Student: The target is a thaumatin-like protein from Panagrolaimidae: MKLNMTSFVFLLGILSLSYGTRNIRITNNCRFKVWPGWQGTSGTPNGGGATLNPGQYVDVGVPDNWTGGRVWARTGCDGNFNCETGGCGNSEHCNGRWGEVGVTLAEFGLGQWNGLDFYDVSLVDGFNVQVQIKAYNGEGDCRTIGGCHADIISQCPNELRRNRNGHTVECLSACTAFGKEEYCCTGSHNSAQSCPPTNYSRFFKDRCPTDYSYAFDDATSTFTCKHANYEVIFC

The starting design is an 85-residue minibinder: MTDREIIQKGLDEIDNASSPEDRKKLVMKHAKEVLRILERNKRIAYHWGGDSEEAREILRMMKEVRDAESLDEVVERMKKVRDKL

Folding the sequences together gives this model.
Amino acid sequence: MKLNMTSFVFLLGILSLSYGTRNIRITNNCRFKVWPGWQGTSGTPNGGGATLNPGQYVDVGVPDNWTGGRVWARTGCDGNFNCETGGCGNSEHCNGRWGEVGVTLAEFGLGQWNGLDFYDVSLVDGFNVQVQIKAYNGEGDCRTIGGCHADIISQCPNELRRNRNGHTVECLSACTAFGKEEYCCTGSHNSAQSCPPTNYSRFFKDRCPTDYSYAFDDATSTFTCKHANYEVIFC
Amino acid sequence: MTDREIIQKGLDEIDNASSPEDRKKLVMKHAKEVLRILERNKRIAYHWGGDSEEAREILRMMKEVRDAESLDEVVERMKKVRDKL
């Protein structure tokens, strides 16, 4: 076998990853299995899905300019990848498909103007498991964000609950649950002034202070770093 | 305040900068805010999980701001974003 050919391909691959990619580690800190999904408008590395037992992680190389990036947990998946939450089809790999609406999202817009990365945890669709994001080896603010100090599922208002198989699996946002412009911040409610927080968004914000609780929650929910790698932690 | 008003306030602060160094700091600050506004608008446009002309326009605006090569060009791109929002 040719050391030259194998070494050449290996070196080119490593050099490309070193100069053109960021690492996002996805870690399952839950006491149950999760099936992460991920997708971005500028690419979906490694097929966009994995299976993680408690304590396991997967490292995902994403482009330096990974935009529209989302990472989420699918939960309660069976052997055919039919999931109670966040399913993206009948496959371990989401393959560029978005997850079902209603889950907690880790969101990324990497490599923007002046090298800025934007990242957030968002409950604008709803909540299934808590999510934290840690930034590593970056410059600037680079805060660890996300997480909740209350059990969102057990405290979820009844009208926001999504139930499957006899139990609540998601606490939906009012936008997802009701589909109204005043909760989704669309139509005549498309500004910070015309789309203020509601009692529903306050339920989430009070419990998860750094998560987006509704579309205009920018001041407490969007964070920046430069040239970082990230870890997305479920639970 | 509307997104347009927020951007305009930032542009006014830049116009009133007391020195070139102060102007640079204000441009950096307010360009970050414009990008944050665009990220939010993109998120709203993609909320129901789809590609749309609205979302593509927002991505176009983000690219224009991202690709600016000088402080003056960034300010010009921020004005275009203000006018489209």
């Amino acid at each position: 076998m040719k050391l030259n050919m194998t070494s050449f391909v290996f070196l080119l691959g490593i050099l490309s990853l070193s100069y053109g990619t960021r690492n996002i580690r996805i870690t399952n800190n839950c006491r149950f299995k999760v099936w992460p999904g991920w997708q971005g408008t500028s690419g979906t590395p490694n097929g966009g899905g994995a299976t993680l037992n408690p304590g396991q992680y997967v490292d995902v190389g994403v482009p330096d300019n990974w935009t529209g990036g989302r990472v989420w947990a699918r939960t309660g998946c069976d052997g055919n990848f039919n999931c109670e939450t966040g399913g993206c089809g009948n496959s371990e790999h989401c393959n560029g498909r978005w997850g079902e609406v209603g889950v907690t999202l880790a969101e990324f817009g990497l490599g923007q103007w002046n090298g800025l990365d934007f990242y957030d945890v968002s409950l604008v669709d709803g909540f299934n498991v808590q999510v934290q994001i840690k930034a590593y080896n970056g410059e600037g603010d680079c805060r660890t964000i996300g997480g909740c100090h209350a059990d969102i599922i057990s405290q979820c208002p009844n009208e926001l609950r999504r139930n499957r198989n006899g139990h609540t699996v998601e606490c939906l946002s009012a936008c997802t649950a009701f589909g109204k412009e005043e909760y989704c911040c669309t139509g005549s409610h498309n500004s910070a002034q015309s789309c203020p927080p509601t009692n529903y968004s306050r339920f989430f914000k009070d419990r998860c202070p750094t998560d987006y609780s509704y579309a205009f929650d920018d001041a407490t929910s969007t964070f920046t770093c430069k040239h970082a790698n990230y870890e997305v932690i479920f639970c | 305040m509307t997104d347009r008003e927020i951007i305009q306030k930032g542009l006014d602060e830049i116009d009133n900068a007391s020195s070139p160094e102060d102007r640079k700091k204000l441009v950096m600050k307010h360009a970050k805010e414009v990008l944050r506004i665009l990220e939010r608008n993109k998120r709203i446009a993609y909320h129901w999980g789809g590609d749309s002309e609205e979302a593509r326009e927002i991505l176009r605006m983000m690219k224009e701001v991202r690709d600016a090569e000088s402080l003056d060009e960034v300010v010009e791109r921020m004005k275009k974003v203000r006018d489209k929002l």

How does it sit?

Tutor: Every structure and binding change here is computed rather than measured. The binder's second helix runs from the target's Trp113 and Phe118, past its acidic Glu107, Asp120 and Asp218, to its Cys175. The third and fourth helices also reach Trp113.

Student: Binder Arg40, on helix 2, lies against the target's Ala215 and Phe216 and forms a salt bridge with Asp218. Would arginine 40 to threonine give a stronger or weaker binder?

Tutor: Weaker, by prediction, so the start remains the parent, the design each edit is made on. The candidate has no reliable pose, but threonine is uncharged and presumably too short to reach Asp218.

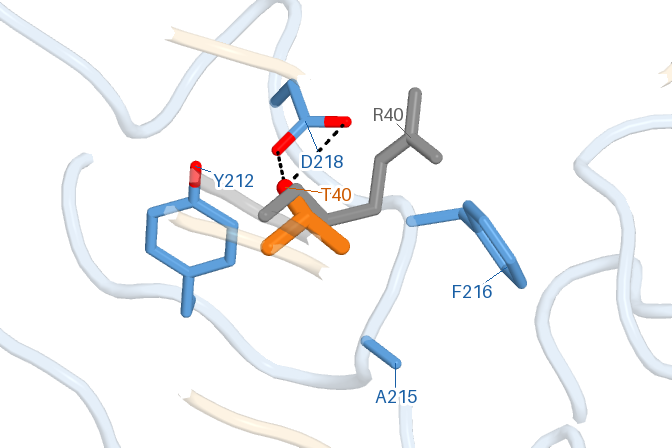
Arginine 40 to threonine, with the old side chain gray, the new one orange, and target Tyr212, Ala215, Phe216 and Asp218 blue. Each close-up shows one of several predicted models, with close polar atoms joined by dashes; the text counts only contacts that most of the models share.

Student: Binder Arg43, a turn along, pairs with the target's Glu107 and Asp120 and hydrogen-bonds to Tyr212. Does arginine 43 to tyrosine gain or lose affinity?

Tutor: It loses predicted affinity, and its placement is uncertain. A neutral ring probably cannot replace a positive charge shared between two acids.

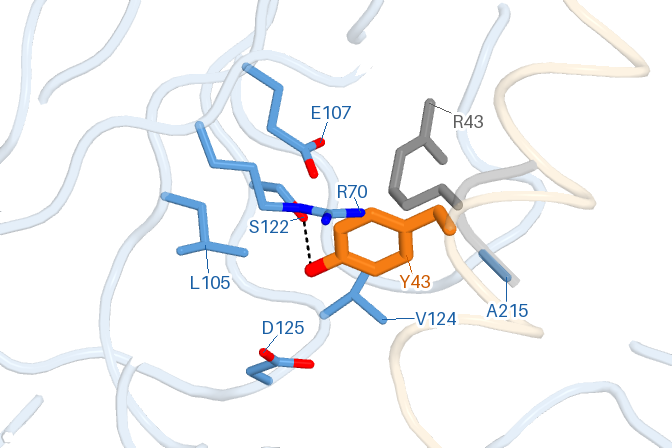
Arginine 43 to tyrosine, with target Arg70, Glu107, Val124 and Asp125.

Student: Binder Glu39, also on helix 2, rests on target Phe118. Does glutamate 39 to phenylalanine diminish binding?

Tutor: No, modelled binding is greatly enhanced, and this becomes the parent. Phe39 meets the target's Glu107, Phe108, Phe118 and Tyr119. A ring likely suits this aromatic patch, and the edit also removes a negative charge near the target's acids.

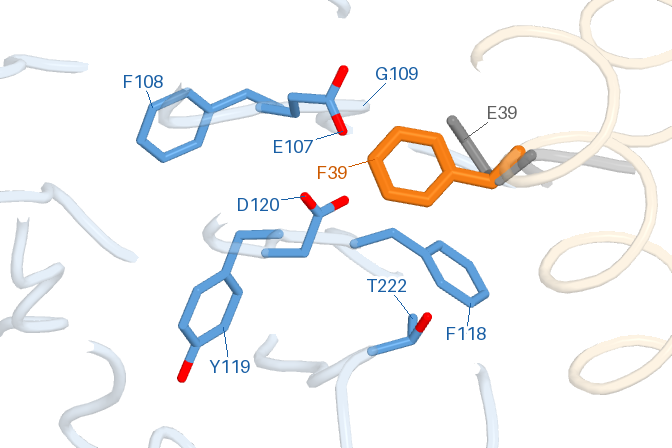
Glutamate 39 to phenylalanine, with target Glu107, Phe108, Phe118 and Tyr119.

Student: Binder Met62, on helix 3, only grazes target Gln112. Does methionine 62 to isoleucine weaken binding?

Tutor: No, it is predicted to strengthen it, and the edit is kept. Ile62 just brushes target Thr67 and Gln112. Binder Phe39 trades Glu107 and Phe108 for those same residues, and binder Val27 reaches target Trp113, so the benefit may be indirect.

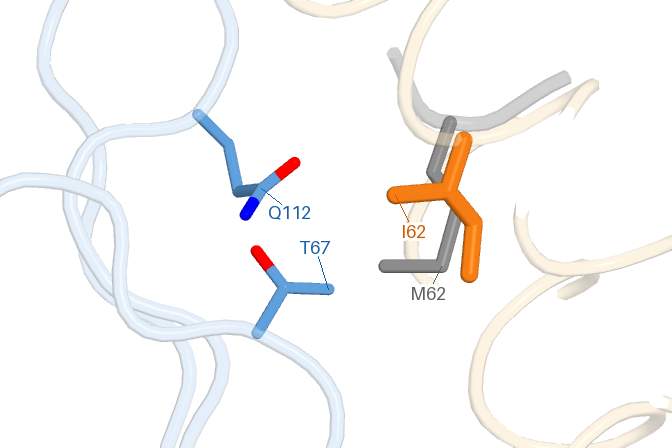
Methionine 62 to isoleucine, with target Thr67 and Gln112.

Student: Binder Arg36, on helix 2, contacts the target's Asp218 and Thr222. Is binding with arginine 36 to tyrosine tighter, looser or the same?

Tutor: Far looser, as computed. Tyr36 touches target Phe118 and Thr222 but leaves Asp218, suggesting that a positive charge near that acid matters more than added aromatic contact.

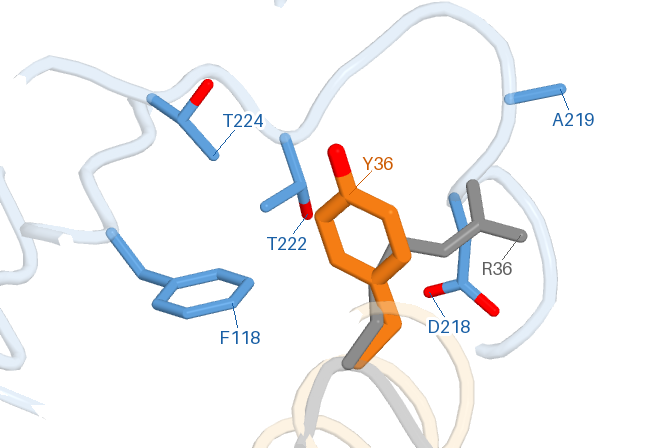
Arginine 36 to tyrosine, with target Phe118, Asp218 and Thr222.

Student: Binder Ala68, in a loop, hydrogen-bonds through its backbone to target Trp113. Where does alanine 68 to phenylalanine stand against the parent?

Tutor: Far behind in predicted binding, with no dependable pose. The ring may crowd the loop and disturb that bond.

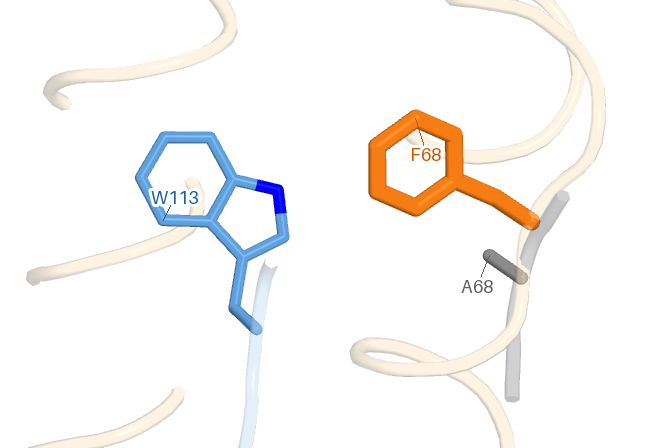
Alanine 68 to phenylalanine, with target Trp113.

Student: At that same backbone contact, would alanine 68 to asparagine be stronger or weaker?

Tutor: Much weaker, the model predicts, again without a clear placement. Both an aromatic and a modest polar side chain fare badly, so this loop probably needs a small residue.

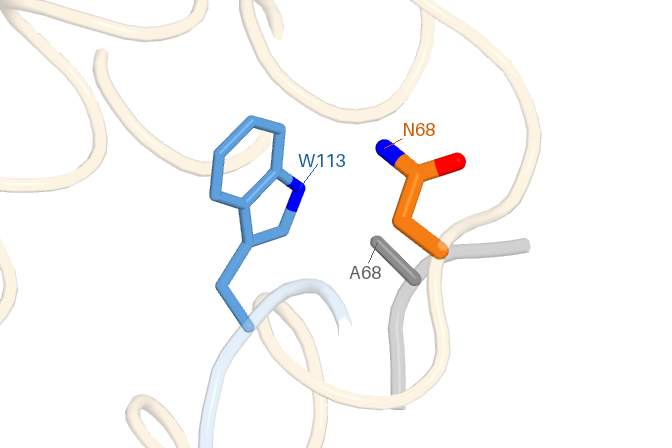
Alanine 68 to asparagine, with target Trp113.

Student: Binder Leu35, on helix 2, presses against target Phe118. Does leucine 35 to aspartate gain or lose affinity?

Tutor: It loses a great deal of computed affinity. Asp35 still touches Phe118 and hydrogen-bonds to target Trp113's backbone, but binder Val27 loses Trp113. One new bond probably cannot repay burying a charge among aromatic rings.

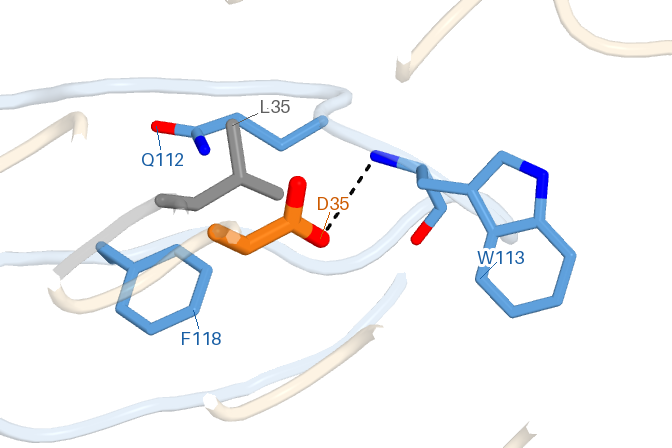
Leucine 35 to aspartate, with target Gln112, Trp113 and Phe118.

Student: Binder Met28, early in helix 2, touches the target's Trp113 and Asn114. Is binding diminished by methionine 28 to glutamate?

Tutor: No, it is enhanced in the prediction, and this candidate becomes the parent. Glu28 keeps only Asn114. It may be comfortable at an exposed edge, but the contacts don't explain the gain.

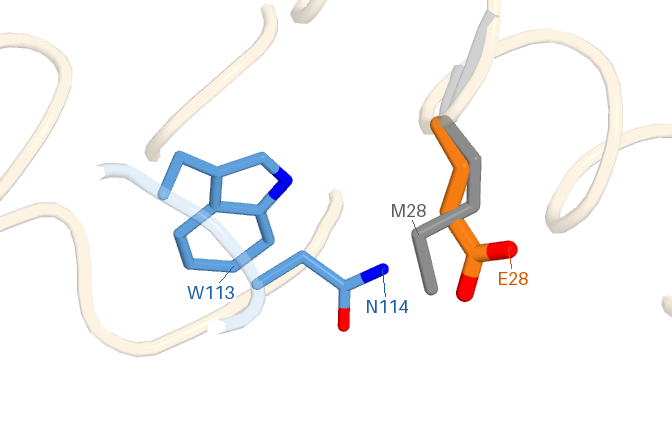
Methionine 28 to glutamate, with target Trp113 and Asn114.

Student: In this parent, binder Leu35 still lies on target Phe118. Does leucine 35 to aspartate make it a weaker binder?

Tutor: Yes, far weaker by prediction, now with no trustworthy pose. The same outcome in two parents supports a need for a hydrophobic residue here.

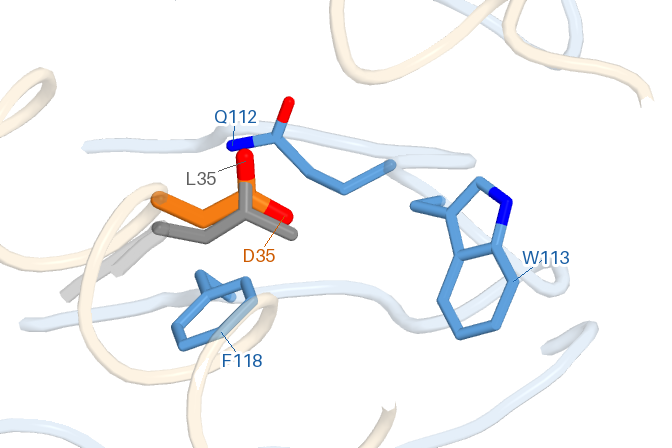
Leucine 35 to aspartate, alongside target Gln112, Trp113 and Phe118.

Student: Binder His47, at the end of helix 2, hydrogen-bonds to the target's Asp125 and Thr176 and touches Cys175. What is the verdict on histidine 47 to arginine?

Tutor: Looser modelled binding. Arg47 forms a salt bridge with Asp125 and keeps Cys175 and the Thr176 bond, so the contacts leave the loss unexplained. The compact ring may simply fit better.

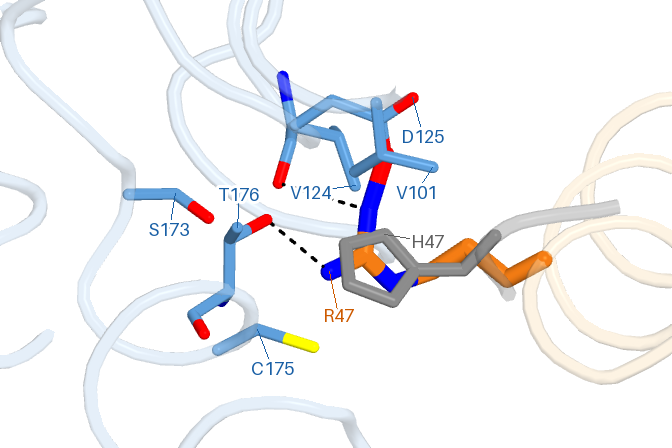
Histidine 47 to arginine, with target Asp125, Cys175 and Thr176.

Student: Binder Lys42, on helix 2, sits close to target Arg70. Where does lysine 42 to leucine stand?

Tutor: Ahead in predicted binding, so it is carried forward. Leu42 only skims target Gly68, so the gain likely comes from removing repulsion between two positive charges.

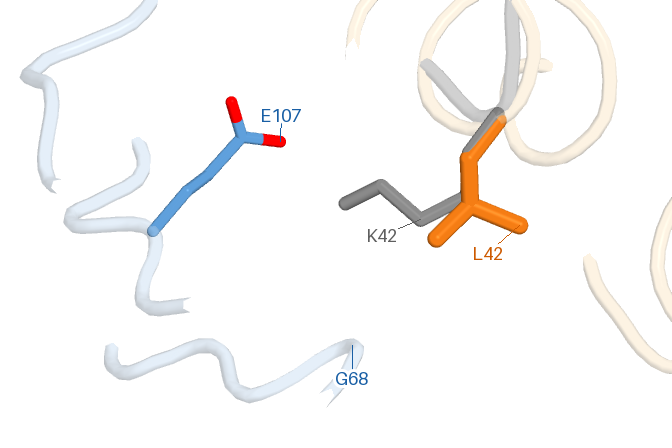
Lysine 42 to leucine, with target Gly68 and Glu107.

Student: Binder Tyr46, on helix 2, hydrogen-bonds to the target's Thr41 and leans on its Arg70 and Trp98. Would tyrosine 46 to methionine be stronger or weaker?

Tutor: Neither; expected binding is comparable, and the parent stays. Met46 touches all three without the hydrogen bond, which suggests that packing is enough here.

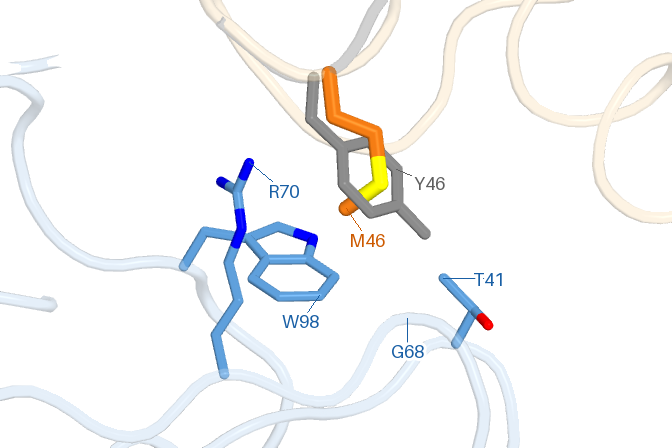
Tyrosine 46 to methionine, with target Thr41, Arg70 and Trp98.

Student: Binder Leu42 has just that light contact with target Gly68. Does leucine 42 to proline gain or lose affinity?

Tutor: Predicted affinity falls sharply. The pose shifts, Pro42 meets target Ala215, and binder Arg43 loses its salt bridge to target Glu107. Proline lacks the backbone hydrogen a helix needs, so it probably distorts helix 2.

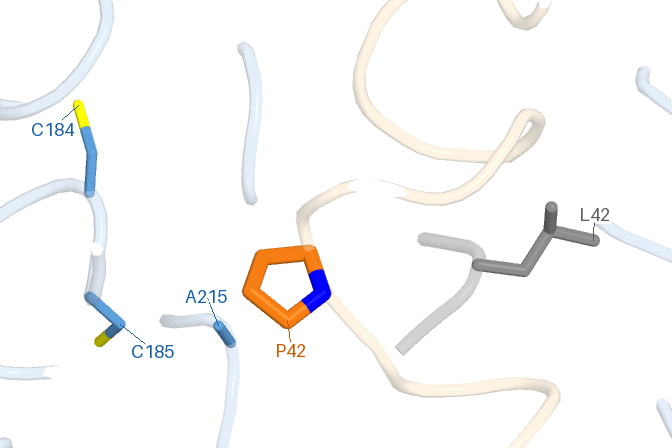
Leucine 42 to proline, with the old binder laid onto the new pose beside target Cys184, Cys185 and Ala215.

Student: Binder Met1, in the opening loop, brushes the target's Ser191 and Gln193. Does methionine 1 to arginine diminish binding?

Tutor: No, computed binding is about the same, and the edit is not kept. Arg1 only grazes those residues and target Ala192, so it is probably too peripheral to matter.

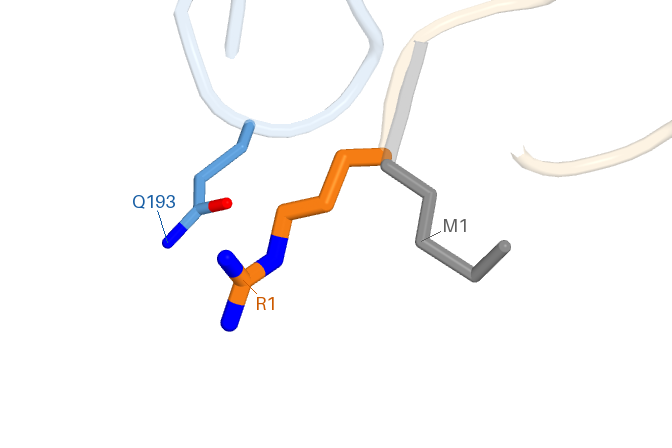
Methionine 1 to arginine, with target Gln193.

Student: Binder Arg66, on helix 3, lies along the target's Asn65, Gly111 and Gln112 and hydrogen-bonds to Thr67. Does arginine 66 to isoleucine weaken binding?

Tutor: Yes, severely in the prediction, and the pose is unresolved. Isoleucine's side chain cannot hydrogen-bond and likely falls short of this polar patch.

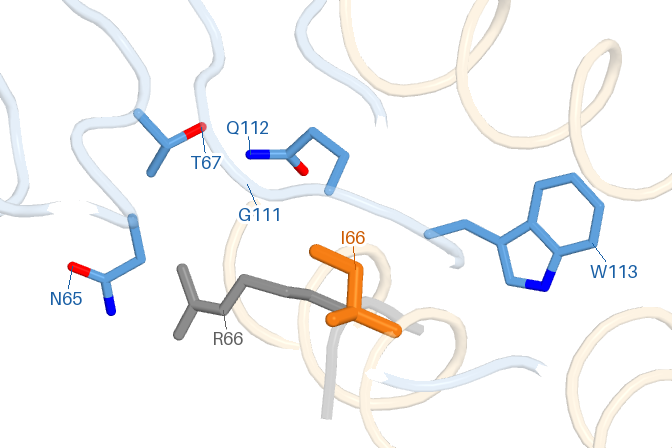
Arginine 66 to isoleucine, with target Asn65, Thr67, Gly111 and Gln112.

Student: Which design is best overall?

Tutor: The one combining glutamate 39 to phenylalanine, methionine 62 to isoleucine, methionine 28 to glutamate and lysine 42 to leucine. It is predicted to bind far better than the start, with a confidently modelled interface.

Its sequence is: MTDREIIQKGLDEIDNASSPEDRKKLVEKHAKEVLRILFRNLRIAYHWGGDSEEAREILRMIKEVRDAESLDEVVERMKKVRDKL

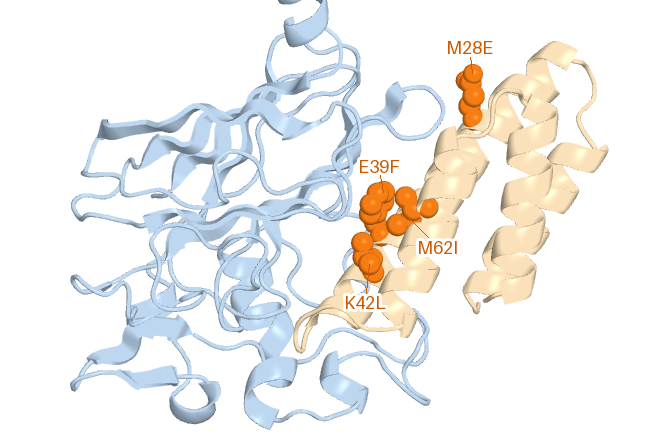
The whole final complex, with the target pale blue, the binder pale orange, and side chains that differ from the start as orange spheres.

Student: What does this target want from a binder?

Tutor: The predictions favor a helix that matches two kinds of surface. Hydrophobic binder Leu35 and aromatic Phe39 cover target Phe118, while binder Arg36, Arg40 and Arg43 pair with the target's Asp218, Glu107 and Asp120. Around these, they favor binder His47 by target Asp125, a long, polar Arg66 by target Thr67, and a small Ala68 by target Trp113.

Elsewhere on the binder, they prefer Glu28 and Ile62 to methionine for less clear reasons, and positions 1 and 46 tolerate the edits tried. They disfavor an acid at 35 or 39, a positive charge beside target Arg70, larger side chains at 68, loss of the interface arginines, and proline within the binding helix.